The target was a bacteriocin immunity protein from Clostridium.

Target sequence: MKYSKQSIEAIENTLKKLDTNHDRQLVDLLNEYNNKLCTGDNYRPLVSNLAEKISFYILKNDLKVPNEVRELIVTLRSLQSKVNLLSYIFSLGK

Starting antibody Fv, numbered sequentially along each chain: VH: EVQLVESGGGLVQPGGSLRLSCAASGFTFSYYYMHWVRQAPGKGLEWVASINTYDGKISYADSVKGRFTISADTSKNTAYLQMNSLRAEDTAVYYCARNEIFDPDDGPPEYLEYWGQGTLVTVSS VL: DIQMTQSPSSLSASVGDRVTITCRASQSVVYFVAWYQQKPGSAPSLLIYSTAKLQSGVPSRFSGSRSGTDFTLTISSLQPEDFATYYCQQIDDDDIATFGQGTKVEIK

All structures and changes in binding here came from computation, not from experiment.

The first mutant, heavy F102→G, removed a CDR-H3 ring that lay against target V83, L86, S87 and F90. With this substitution, predicted binding was comparable, and the parent sequence stayed. Glycine only grazed F90, but salt bridges appeared from heavy E100 to target K94 and from light R66 to target E12, perhaps offsetting the loss.

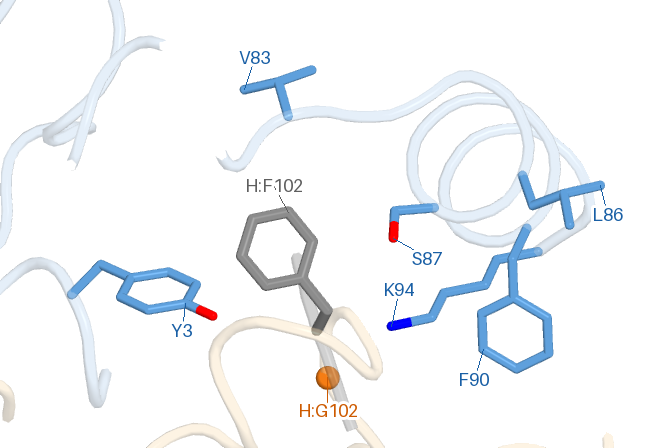
Heavy F102→G near target V83, L86, S87 and F90, with the old side chain gray, the new one orange and target residues blue. Each close-up shows one of several predicted models, with close polar atoms joined by dashes; the description keeps to bonds found in a majority of the models.

Heavy F102→Y was paired with heavy P104→V, whose proline rested on target S87. The prediction for this variant was that it bound worse. No reliable pose emerged. Losing proline may have loosened the loop, but neither substitution was tested alone.

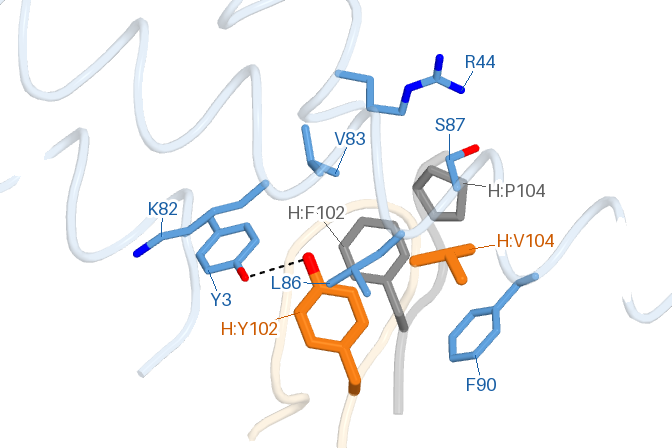
Heavy F102→Y and P104→V near target V83, L86, S87 and F90.

Light F32→N replaced a CDR-L1 ring nestled among target M1, S4, I8, C38 and G40. The variant was expected to bind less avidly than the parent sequence. It could not be placed with confidence; a small polar amide probably filled this partly nonpolar patch poorly.

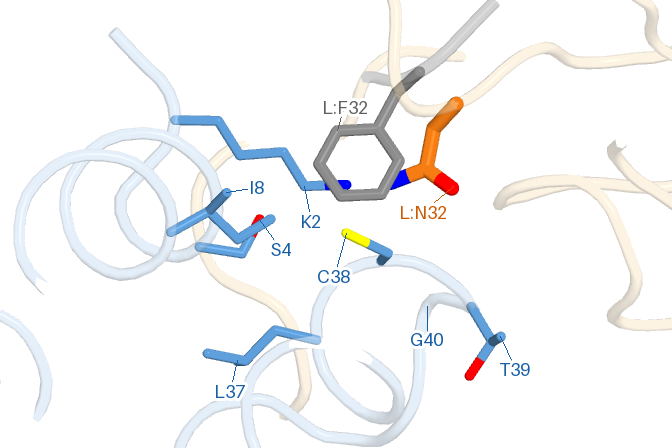
Light F32→N near target S4, I8, C38 and G40.

Heavy D105→L changed a residue that brushed target N42 and Y43, while light K53→V removed a salt bridge to target D41. Adding both weakened predicted binding. The pose was uncertain, and either lost charge could have mattered.

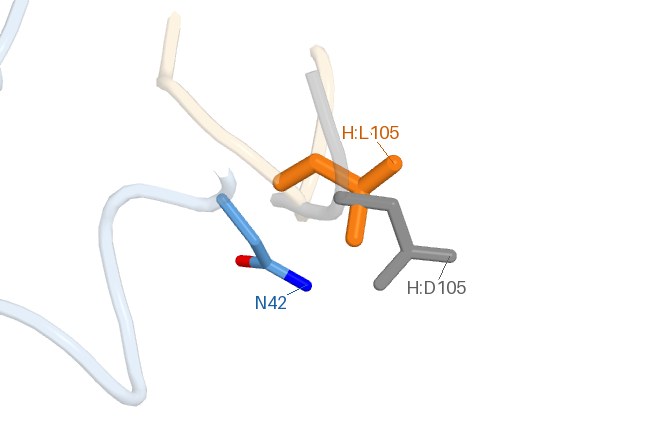
Heavy D105→L near target N42.

Heavy I101→L altered a contact with target F90, and light F32→I replaced the ring beside target I8 and C38. Against the parent sequence, the computed result was worse. No dependable pose was found. Both positions stayed hydrophobic, so shape probably mattered at one or both.

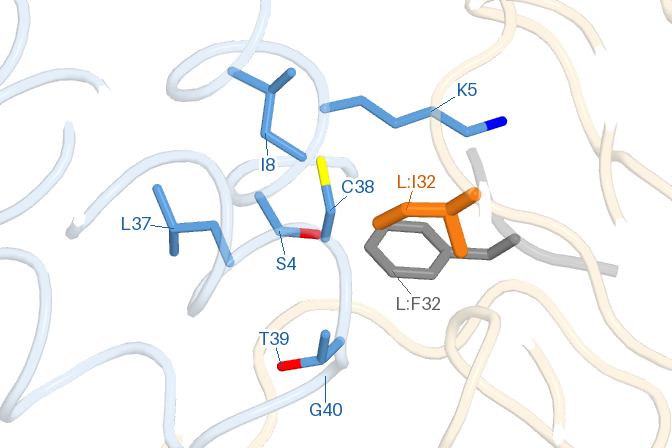
Light F32→I near target S4, I8, C38 and G40.

Heavy E110→N neutralized a side chain lying against target M1. With it, modelled binding was about the same, and the parent sequence was retained. Asparagine just reached target K2, and heavy P108 settled against target Y3. The glutamate's charge had apparently contributed little.

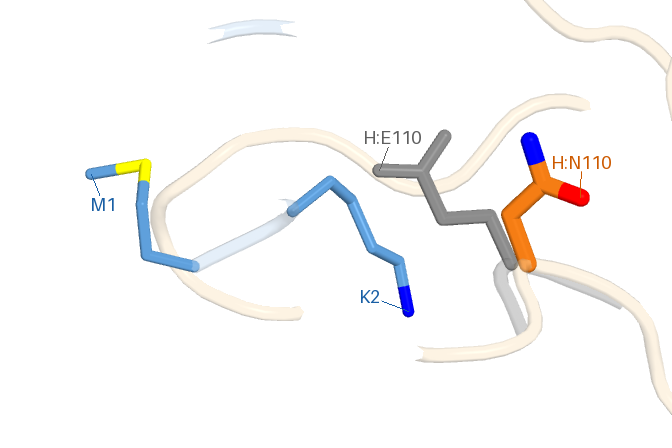
Heavy E110→N near target M1 and K2.

Heavy G107→P changed a loop residue in slight contact with target M1. This variant, the prediction said, bound worse. Its placement was unreliable. Proline cannot adopt many backbone angles open to glycine, so it may have distorted CDR-H3.

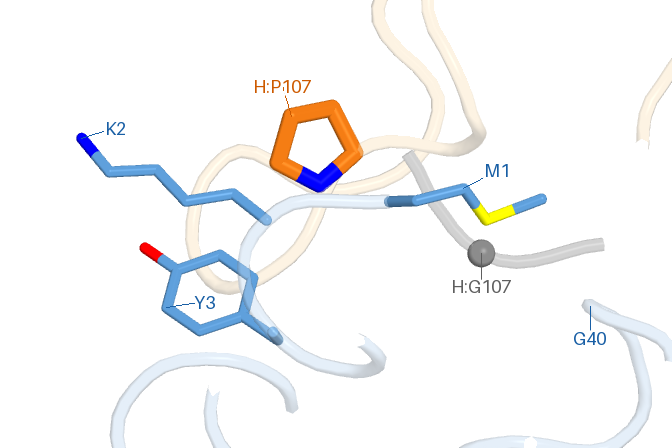
Heavy G107→P, laid onto the earlier design's pose, near target M1, K2 and Y3.

Heavy P104→D replaced the proline on target S87, and light Y31→N replaced a tyrosine that leaned on target K5 and I8 and hydrogen-bonded to E12. The mutant was predicted to bind less avidly than the parent sequence. No trustworthy pose resulted. Both substitutions gave up nonpolar surface, a possible cause.

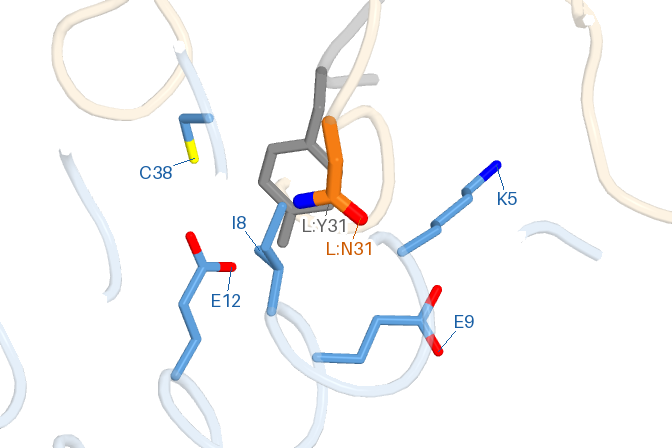
Light Y31→N near target K5, I8 and E12.

Heavy P109→S and E110→D changed neighbors that respectively skimmed and rested on target M1. Adding them tightened predicted binding, and this mutant became the parent sequence. Serine made no lasting contact, while aspartate lay against target K2 and formed a salt bridge with it. The shorter acid may have been better placed, though serine could also have helped by relaxing the loop.

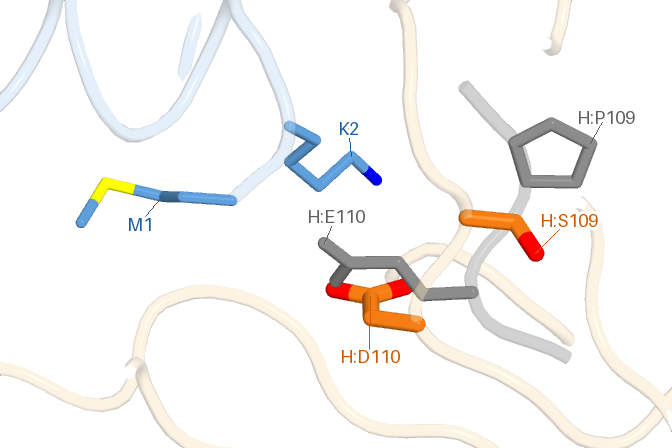
Heavy E110→D and P109→S near target M1 and K2.

Heavy D106→K was combined with light F32→Y. In the new parent sequence, D106 formed a salt bridge with target K2, hydrogen-bonded to Y3 and S4, and lay against Y43; light F32 touched target K2, S4, K5, I8 and C38. The computed comparison came out worse. Lysine merely brushed target N42 and Y43. Tyrosine hydrogen-bonded to the target L37 backbone but lost K2, K5 and I8. Reversing the charge beside K2 was a plausible cause, although the tyrosine may have contributed.

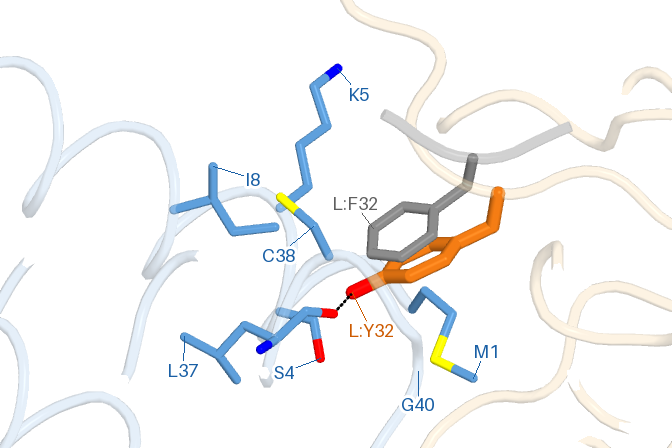
Light F32→Y near target S4, I8, L37 and C38.

Heavy F102→N replaced a ring now resting on target L86, and light Y31→V replaced the tyrosine spanning target K5, I8 and E12. With both made, predicted binding was poorer. The pose shifted, both new residues made only glancing contacts, and heavy D106 lost target S4. Since position 102 had earlier tolerated glycine, suspicion fell more on the loss of light Y31.

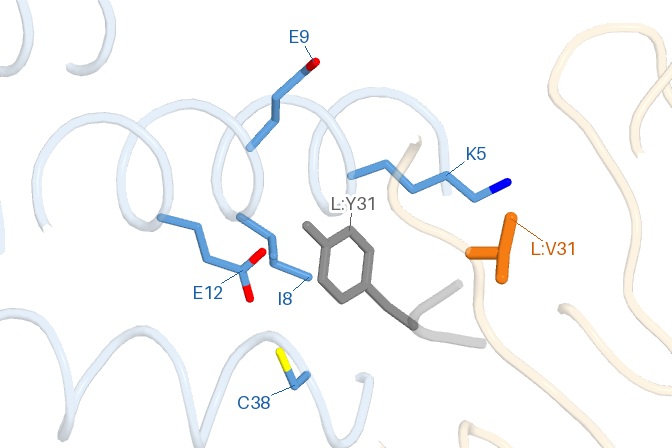
Light Y31→V near target K5, I8 and E12.

Light Y31→L changed that same tyrosine, alongside light A52→Q at a position with no stable contact. The forecast here was that the variant bound worse. Leucine kept target K5 and I8 but could not hydrogen-bond to E12, glutamine grazed target T39, and heavy D106 again lost S4. Hydrophobic bulk alone seemed insufficient at light 31, though the glutamine's effect was not separated.

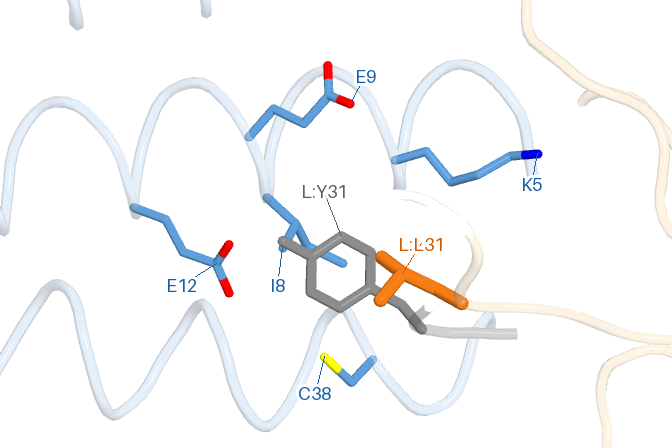
Light Y31→L near target K5, I8 and E12.

Heavy E100→P changed a residue without steady target contact, and light V29→N one that skimmed target K5. The variant was expected to bind more avidly and became the parent sequence. Asparagine 29 gained a hydrogen bond with K5 involving backbone, while light F32 lost target C38. Proline stayed clear of the target but may have stiffened CDR-H3; either substitution could have supplied the gain.

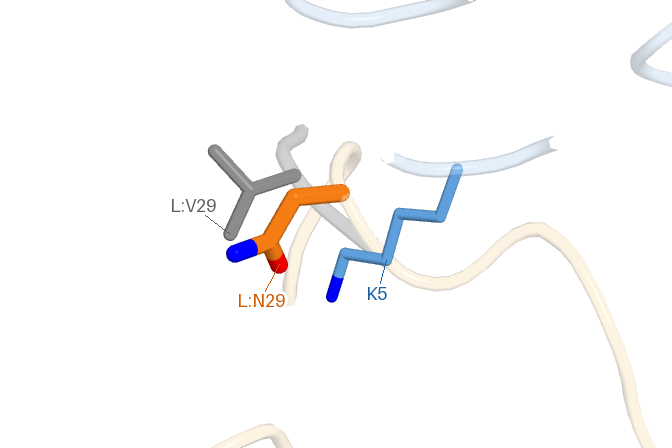
Light V29→N near target K5.

Heavy N99→Q lengthened a side chain at the base of CDR-H3 that had no persistent target contact. Adding it made predicted binding tighter, and it was carried forward. Glutamine also stayed off the target, and heavy D106 lost a hydrogen bond to the target Y3 backbone. The contacts did not explain the improvement.

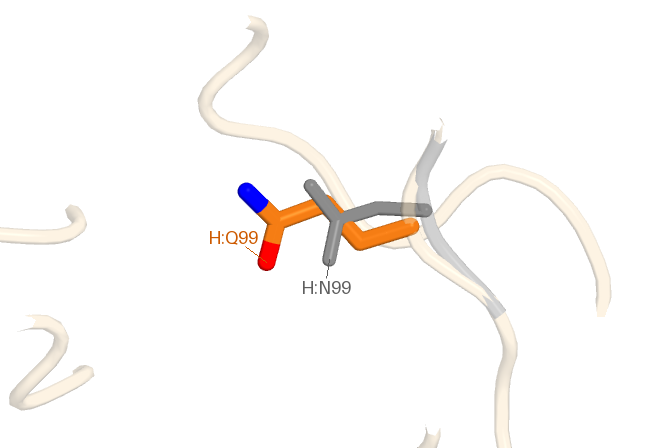
Heavy N99→Q, with no target residue close enough to draw.

Heavy I58→T altered a CDR-H2 residue that did not engage the target. The computed result was roughly equivalent to the parent sequence, which was kept. Threonine made no steady contact either, consistent with a position outside the interface.

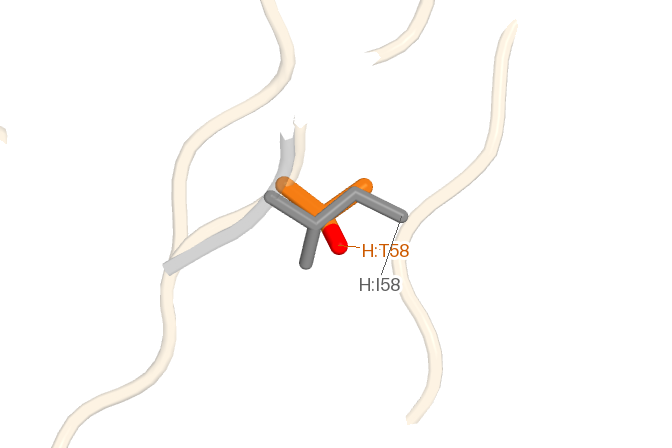
Heavy I58→T, with no target residue near enough to show.

Heavy D106→R, on its own, replaced the aspartate that engaged target K2, Y3, S4 and Y43. With this substitution, predicted binding was far poorer. Arginine only brushed target G40 and N42, and the pose shifted, with heavy P108 leaving target M1 and Y3. As with lysine earlier, a long cation probably could neither pair with K2 nor reproduce the hydrogen bonds to S4.

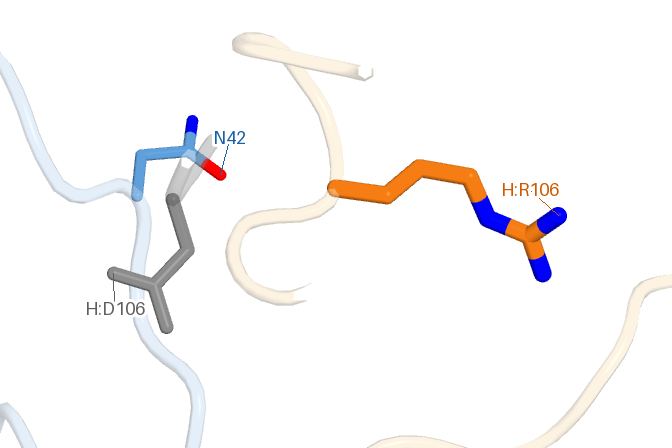
Heavy D106→R near target N42, with the old binder laid onto the new pose.

Heavy D110→Y replaced the other aspartate paired with target K2. This variant was predicted to bind far worse. Tyrosine lay against target M1 and hydrogen-bonded to its backbone, but the pose moved and heavy D106 also lost K2. New contacts with target I89 and F90 did not compensate. Asparagine had been tolerated here in the starting design, so the ring's bulk may have mattered as well as the lost charge.

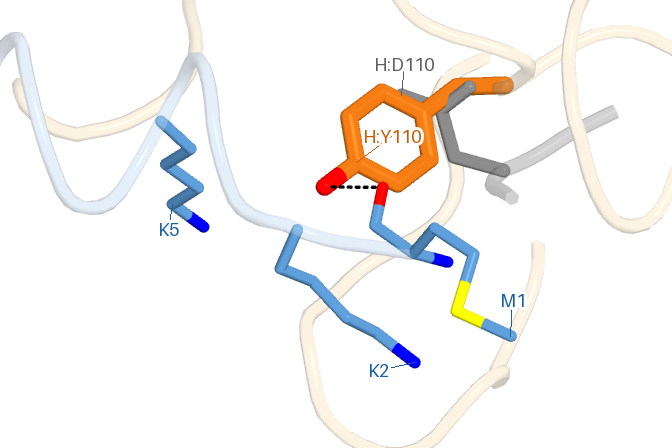
Heavy D110→Y near target M1, K2 and K5.

The best design carried heavy N99→Q, E100→P, P109→S and E110→D, with light V29→N. It was predicted to bind far better than the starting design, with moderate confidence in the modelled interface.

Final sequence: VH: EVQLVESGGGLVQPGGSLRLSCAASGFTFSYYYMHWVRQAPGKGLEWVASINTYDGKISYADSVKGRFTISADTSKNTAYLQMNSLRAEDTAVYYCARQPIFDPDDGPSDYLEYWGQGTLVTVSS VL: DIQMTQSPSSLSASVGDRVTITCRASQSNVYFVAWYQQKPGSAPSLLIYSTAKLQSGVPSRFSGSRSGTDFTLTISSLQPEDFATYYCQQIDDDDIATFGQGTKVEIK

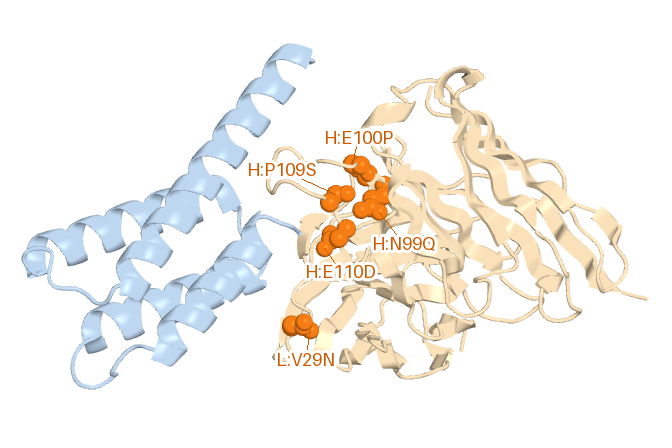
The final complex, with the target pale blue, the binder pale orange and side chains that differ from the start as orange spheres.

Overall, the predictions favored a binder that gripped the target's N-terminal segment. Short acids at heavy 106 and 110 paired with target K2, and D106 also hydrogen-bonded to target Y3 and S4. Heavy G107 seemed to suit the loop's shape, and heavy P108 covered target M1 and Y3. On the light chain, phenylalanine at 32 lay against target K2, S4, K5 and I8, while tyrosine at 31 combined nonpolar contact with a hydrogen bond to target E12. Light S50 hydrogen-bonded to target K2, and light D93 paired with K5.

Heavy F102 and P104 covered the target's L86 and F90 patch, although the ring at 102 appeared dispensable in the starting design. The predictions argued against a positive charge at heavy 106, a bulky ring at heavy 110, proline at heavy 107 and replacing light F32. They also disfavored replacing light Y31 or heavy P104, though those were only ever changed alongside another residue.